Scientist: The target is a CopG family transcriptional regulator from Bacillota, possibly just one domain of it: MITKSLKLDDSIVEDLELVVKGLNEKAGADIYDFSNVVRVAINQYLNSEIIKEIIESIRQRELGNRKDLLHASESSLSKDWLTPKEDKAWEHL

The starting nanobody, numbered sequentially like the target, is: QVQLQESGGGLVQAGGSLRLSCAVSGISVSNANMYWYRQAPGKQRELVAIIFADGYLLYADSAKGRFTISRDNTKNTVYLQMDNLKPEDTAVYYCNALRDFREYWGQGTQVTVSS

In silico complex, binder last:
Amino acid sequence: MITKSLKLDDSIVEDLELVVKGLNEKAGADIYDFSNVVRVAINQYLNSEIIKEIIESIRQRELGNRKDLLHASESSLSKDWLTPKEDKAWEHL
Amino acid sequence: QVQLQESGGGLVQAGGSLRLSCAVSGISVSNANMYWYRQAPGKQRELVAIIFADGYLLYADSAKGRFTISRDNTKNTVYLQMDNLKPEDTAVYYCNALRDFREYWGQGTQVTVSS
């Protein structure tokens, strides 16, 4: 488990504290706190279709980069690679 | 479409146990936040437990140490194991899901704990 810190604008913190209060009233119990309200939002965001597609796209590109590194170790024997050249162009992003 | 179906309710003596099941279709339980609520007659519906998409668990104070929420991703089912049941646990228990900021509700299953 990794701890990361971030700074939030005061108005965002105030709104999240209001969400904690409102969710506990709706829940009929004091089960929510600031941390798990943020966890709700992060889980919903990361599981959205758009974000899942972004994550998968990056993972696939990084796998391709590792394959290109393996093929590039043979580059001294082969000089006119067009297909690996296209793959490597994406590595500059 | 998304459907949630609770089962496993019934009549049980105080101190006994029940396991509730929530069979889910239309969404994956591993990609949603899953909740158990309960509502006793004449009372406000109250949240009992949460299992988040990432597997993190939360319990209401009334449930801690007695109830366990879990899921089986291969069966797409969420469970509530209820141990050491008390008469005040008598309620209709509802399964609830949050996916893409949309809520889905089951029909509920009755749990009755006799003294």
């Amino acid at each position: 488990m990794i701890t990361k810190s971030l700074k939030l604008d005061d108005s965002i913190v105030e709104d999240l504290e209001l969400v904690v209060k409102g969710l506990n009233e709706k829940a009929g119990a004091d089960i929510y706190d600031f941390s798990n309200v943020v966890r709700v939002a992060i889980n919903q965001y990361l599981n959205s279709e758009i974000i899942k597609e972004i994550i998968e796209s990056i993972r696939q590109r990084e796998l391709g980069n590792r394959k290109d590194l393996l093929h590039a170790s043979e580059s001294s024997l082969s000089k006119d690679w067009l297909t690996p050249k296209e793959d490597k162009a994406w590595e500059h992003l | 479409q998304v459907q949630l179906q609770e089962s496993g309710g019934g009549l049980v003596q105080a101190g006994g146990s029940l396991r509730l099941s929530c069979a889910v279709s239309g969404i994956s339980v591993s990609n949603a936040n899953m909740y158990w609520y309960r509502q006793a007659p004449g009372k406000q519906r109250e949240l009992v437990a949460i299992i988040f998409a990432d597997g993190y668990l939360l319990y209401a104070d009334s449930a801690k140490g007695r109830f366990t929420i879990s899921r089986d991703n291969t069966k797409n089912t969420v469970y509530l194991q209820m141990d050491n049941l008390k008469p005040e646990d008598t309620a209709v228990y509802y399964c609830n899901a949050l996916r893409d900021f949309r809520e889905y509700w089951g029909q509920g299953t009755q749990v009755t704990v006799s003294s």

Colleague: Every structure and binding outcome here is a prediction from modelling, not a measurement.

Scientist: The binder's Y56, in CDR2, lies against the target's R39. Is the binder improved by Y56A?

Colleague: It appears not; predicted binding worsens. The variant has no reliable pose. Alanine probably leaves the long arginine side chain without the broad surface a ring offers.

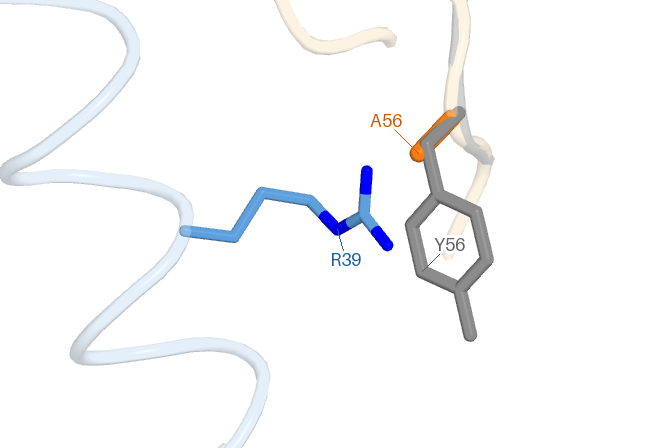
Y56A, laid onto the earlier design's pose near R39, with the old side chain gray, the new one orange and the target's residues blue. Here and below, any dashes link polar atoms that lie close in one sampled model; the text counts only contacts that most of the models share.

Scientist: The binder's L58, also in CDR2, rests on the target's I31 and N36. Describe how L58Y binds compared with the incumbent, the best design so far.

Colleague: It is predicted to bind more weakly, and its placement is uncertain. A rigid tyrosine ring may be too bulky for the space leucine fills.

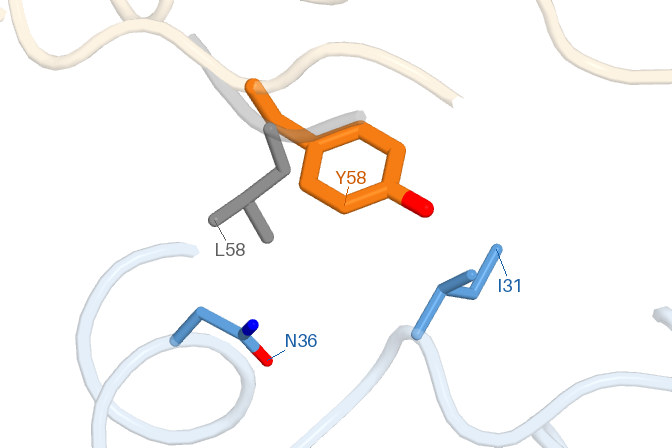
L58Y beside the target's I31 and N36.

Scientist: In CDR1, the binder's N33 only grazes the target's V40, N43 and Q44. Does N33F weaken or strengthen the grip?

Colleague: It weakens the predicted grip, and no convincing complex emerges. Light contact need not mean spare room: phenylalanine may crowd this target helix.

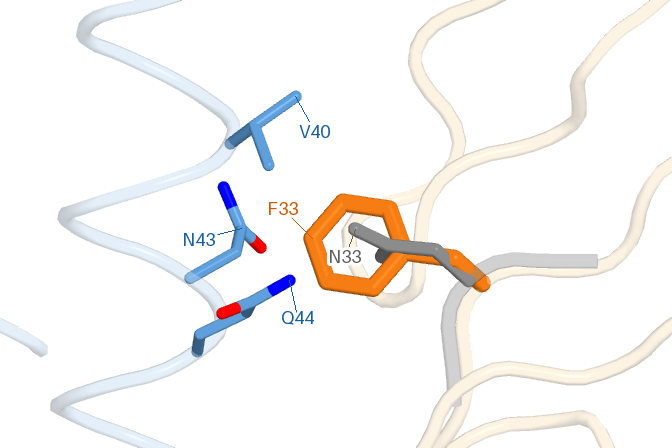
N33F with the target's V40, N43 and Q44.

Scientist: The binder's F52, in CDR2, sits against the target's R39 and V40. Is F52Q an improvement?

Colleague: Apparently not; computed binding drops. Without a dependable pose I can only infer that a polar amide is a poor partner for valine and the hydrocarbon stretch of arginine.

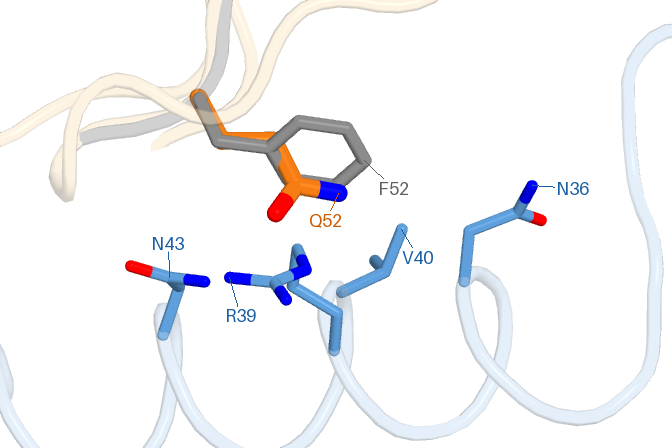
F52Q, laid onto the earlier design's pose, with the target's N36, R39, V40 and N43.

Scientist: Back to the binder's N33, at the fringe of the target's V40, N43 and Q44. How does N33Y compare with the incumbent?

Colleague: It is expected to bind less tightly, again with no clear docking position. Adding a hydroxyl does not rescue the ring, which suggests that size is the trouble.

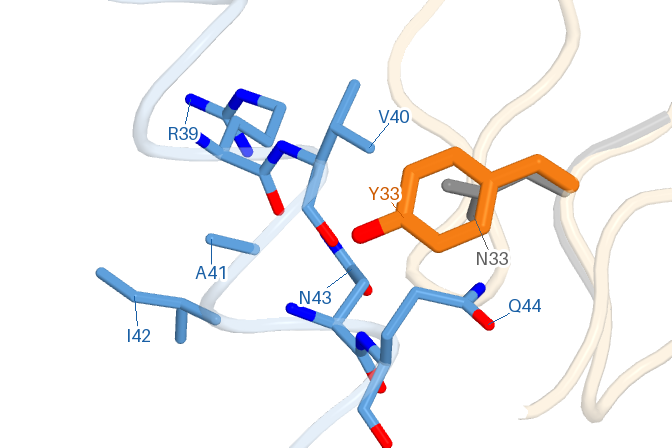
N33Y, laid onto the earlier design's pose, along the target's R39 to Q44.

Scientist: Does F52L, replacing the binder's ring against the target's R39 and V40, loosen or tighten the hold?

Colleague: It tightens the modelled hold, so this becomes the incumbent. Leucine keeps both contacts and also reaches the target's N43. The binder's N33 gains a hydrogen bond to the backbone of the target's V40, and the binder's D54 gains one to N43. Meanwhile the binder's L98, D100 and F101 lose their backbone hydrogen bonds to the target's Q44. Leucine stays nonpolar, unlike glutamine, and is smaller than phenylalanine, which may let the binder settle differently against the helix.

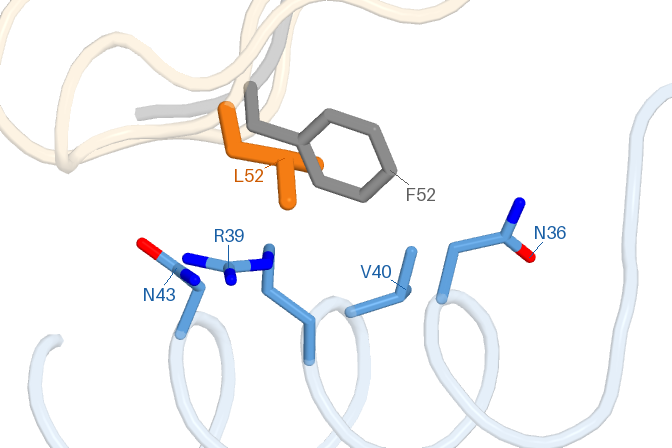
F52L among the target's N36, R39, V40 and N43.

Scientist: With F52L in place, the binder's R99, in CDR3, only brushes the target's E49. Does R99Y improve the binder?

Colleague: It appears so in the prediction, and the swap is carried forward. Tyrosine lies against E49 and hydrogen bonds to it. The binder's D100 now meets E49 too, and its F101 meets the target's S48, although its N31 loses a hydrogen bond to the target's K52. A ring with a hydroxyl seems to serve this glutamate better than a flexible arginine that hardly engages it.

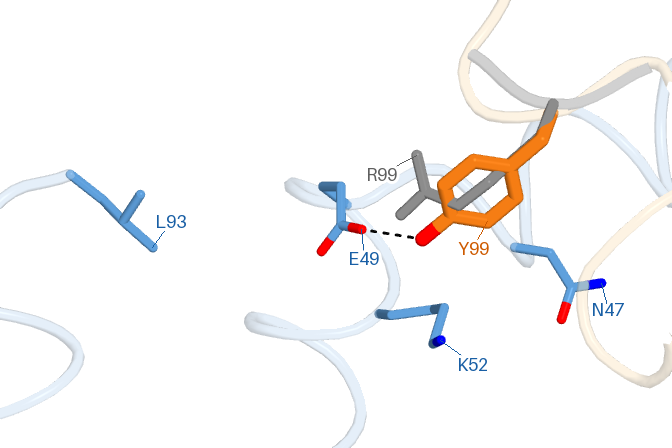
R99Y with the target's N47, E49 and K52.

Scientist: The binder's D54, in CDR2, forms a salt bridge with the target's R39 and both touches and hydrogen bonds to its N43. Describe how D54Y binds beside the incumbent.

Colleague: Far more weakly, by prediction, and with no trustworthy pose. Tyrosine removes the negative charge facing R39 and adds bulk where a short side chain fits against N43. Either could account for the drop.

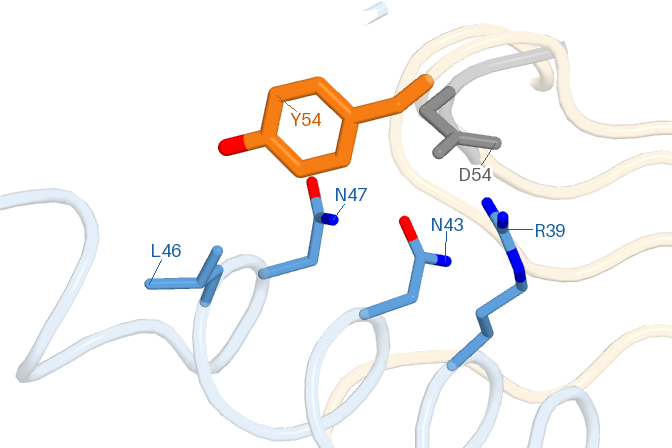
D54Y near the target's R39, N43, L46 and N47.

Scientist: The binder's S30, in CDR1, has only a glancing contact with the target's N47. Does S30V weaken or strengthen the grip?

Colleague: Neither; the predicted grip is essentially unchanged, and serine stays. Valine is just as marginal to N47, so the position is probably too peripheral for this swap to matter.

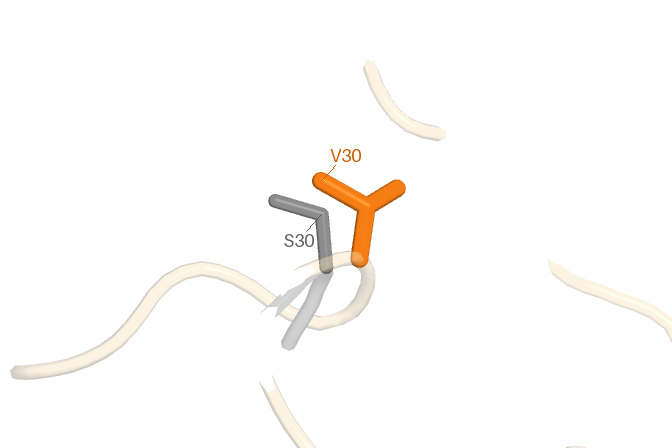
S30V, with no target residue close enough to be drawn.

Scientist: Is the binder improved by L58G, at the leucine that meets the target's I31 and N36?

Colleague: It appears not; predicted binding worsens sharply, and the model cannot place the binder with confidence. Glycine removes the nonpolar contact and may loosen the backbone. Taken with the tyrosine result, this suggests a need for a medium-sized hydrophobic side chain.

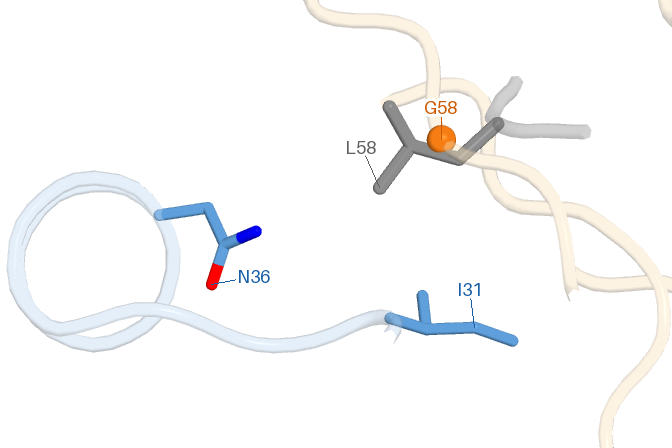
L58G beside the target's I31 and N36.

Scientist: Next door in CDR2, the binder's Y59 just skims the target's I31. How does Y59N bind relative to the incumbent?

Colleague: It is computed to bind much more weakly. Asparagine skims I31 too, so the contacts do not explain the loss. The ring may support the nanobody's own structure in this region.

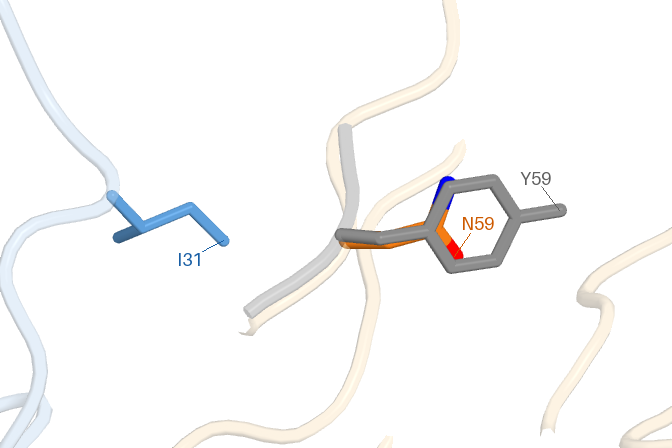
Y59N and the target's I31.

Scientist: The binder's N31, in CDR1, now makes only faint contact with the target's N47 and K52. Does N31V loosen or tighten the hold?

Colleague: Neither, as modelled, so the incumbent stands. Valine rests more fully against N47, but a small nonpolar contact with a polar side chain evidently adds little.

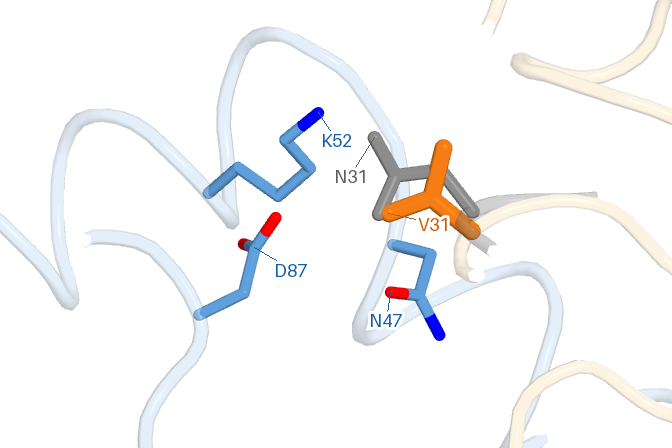
N31V with the target's N47, K52 and D87.

Scientist: In CDR3, the binder's L98 leans on the target's Q44. Is L98W an improvement?

Colleague: It appears so; predicted binding improves, and it joins F52L and R99Y in the incumbent. Yet tryptophan has only slight contact with Q44, so the contacts leave the gain unexplained. The large ring might steady CDR3, but that is conjecture.

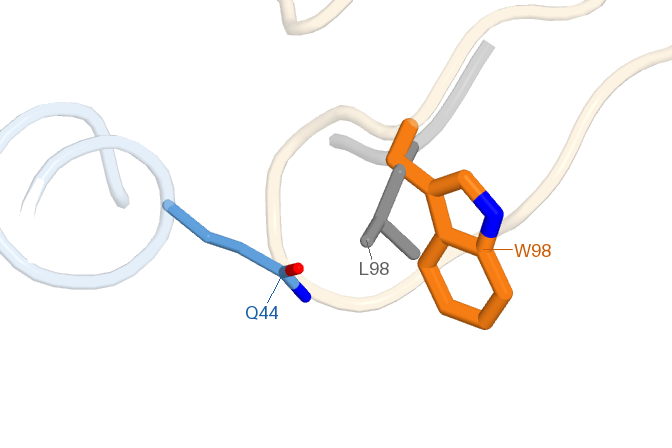
L98W next to the target's Q44.

Scientist: The binder's Y56 still lies along the target's R39. Describe how Y56L binds compared with the incumbent.

Colleague: It is expected to bind more weakly, even though leucine keeps the contact with R39. Since alanine also falls short, the site may prefer an aromatic face, which can interact with arginine's positive charge as an aliphatic side chain cannot.

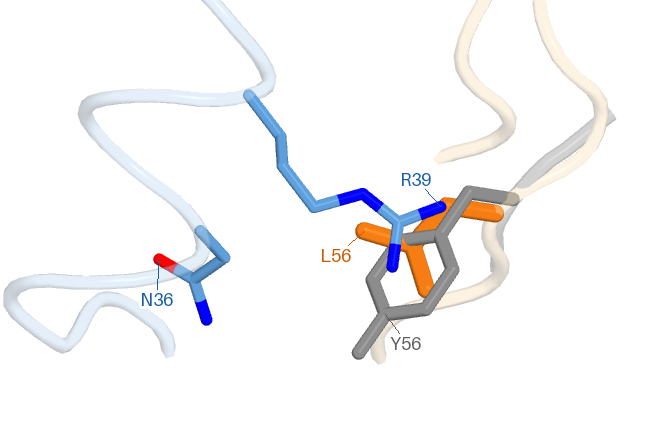
Y56L with the target's N36 and R39.

Scientist: What about Y59F, at the binder tyrosine that just reaches the target's I31? Is the grip weaker or stronger?

Colleague: The predicted grip is about the same, and tyrosine is kept. Phenylalanine touches I31 just as lightly. Set against the asparagine result, this implies that the ring matters and the hydroxyl is dispensable.

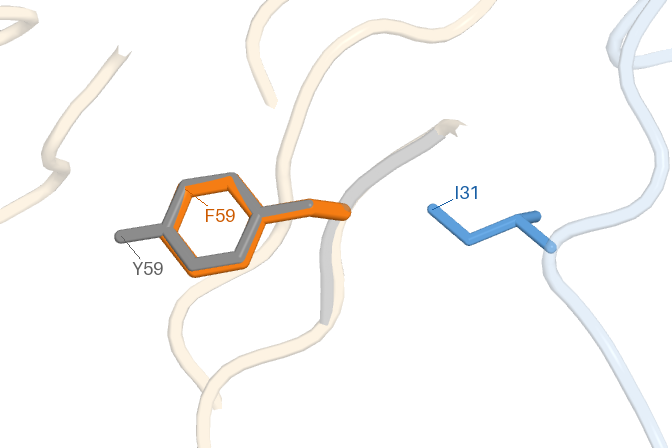
Y59F and the target's I31.

Scientist: The binder's A53, in CDR2, is now in light contact with the target's N43 and N47. Does A53S improve the binder?

Colleague: It appears not; computed binding worsens. Serine hydrogen bonds to both asparagines, but the binder's N33 loses its bond to the target's V40 backbone, and the binder's D54 no longer nestles against N43. The new bonds seem to come at the expense of a better fit nearby.

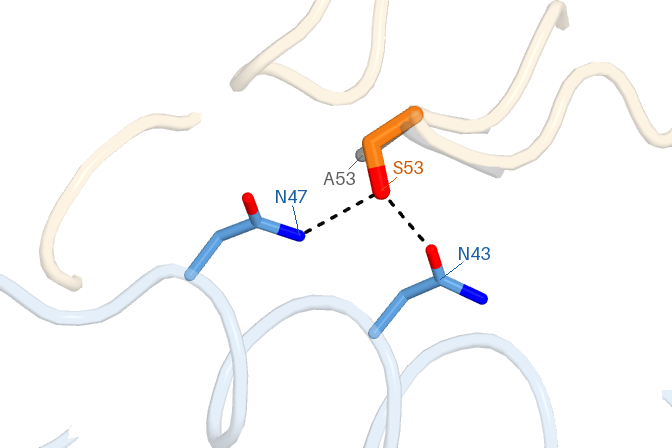
A53S with the target's N43 and N47.

Scientist: In the incumbent, the binder's N33 hydrogen bonds to the backbone of the target's V40. How does N33W compare?

Colleague: It is predicted to bind far more weakly, with no credible pose. Tryptophan gives up the amide that makes that bond and probably crowds the helix, as phenylalanine and tyrosine seem to.

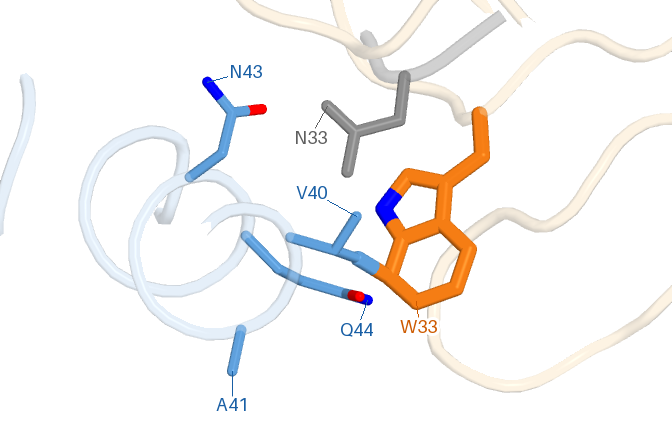
N33W with the target's V40, A41, N43 and Q44.

Scientist: Which design comes out best overall?

Colleague: The one carrying F52L/L98W/R99Y. It is predicted to bind far better than the start, though confidence in its modelled interface is only moderate. Its sequence is: QVQLQESGGGLVQAGGSLRLSCAVSGISVSNANMYWYRQAPGKQRELVAIILADGYLLYADSAKGRFTISRDNTKNTVYLQMDNLKPEDTAVYYCNAWYDFREYWGQGTQVTVSS

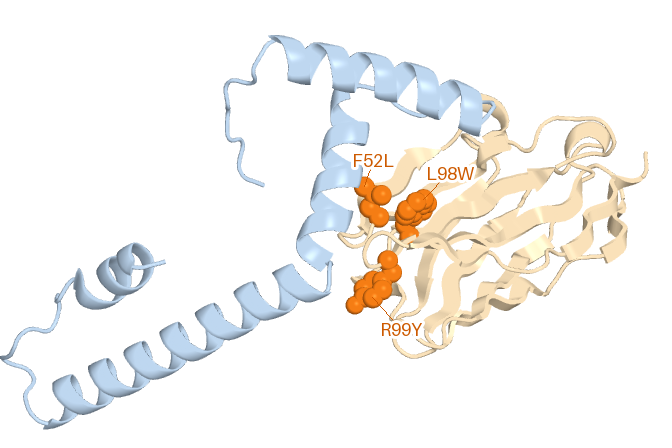
The whole final complex, with the target pale blue, the binder pale orange and the side chains changed by F52L/L98W/R99Y as orange spheres.

Scientist: So what does this target want from a binder?

Colleague: The predictions favor a close fit to the target helix bearing R39, V40 and N43. On the binder, that means a compact hydrophobic leucine at 52, a negatively charged aspartate at 54 and a tyrosine ring at 56, all meeting R39. It also means a small alanine at 53 and an asparagine at 33 to bond with the V40 backbone.

Toward the target's I31 and N36, they favor leucine at binder position 58, with an aromatic ring beside it at 59. The binder's L47 and I50 cover the target's I31 and Y32, while the binder's Q44 and L47 hydrogen bond to the target backbone at E25 and A27, respectively. No variant tests those positions.

In CDR3, they favor tyrosine at 99 against the target's E49, with the binder's D100 and F101 meeting the target's S48, and tryptophan at 98 for reasons that remain unclear. Valine at binder position 30 or 31 makes little difference.

They argue against aromatic bulk at binder positions 33, 54 and 58, glycine at 58, glutamine at 52, and losing the ring at 56 or 59. Serine at 53 adds a caution: new hydrogen bonds can accompany weaker predicted binding when neighboring contacts are lost.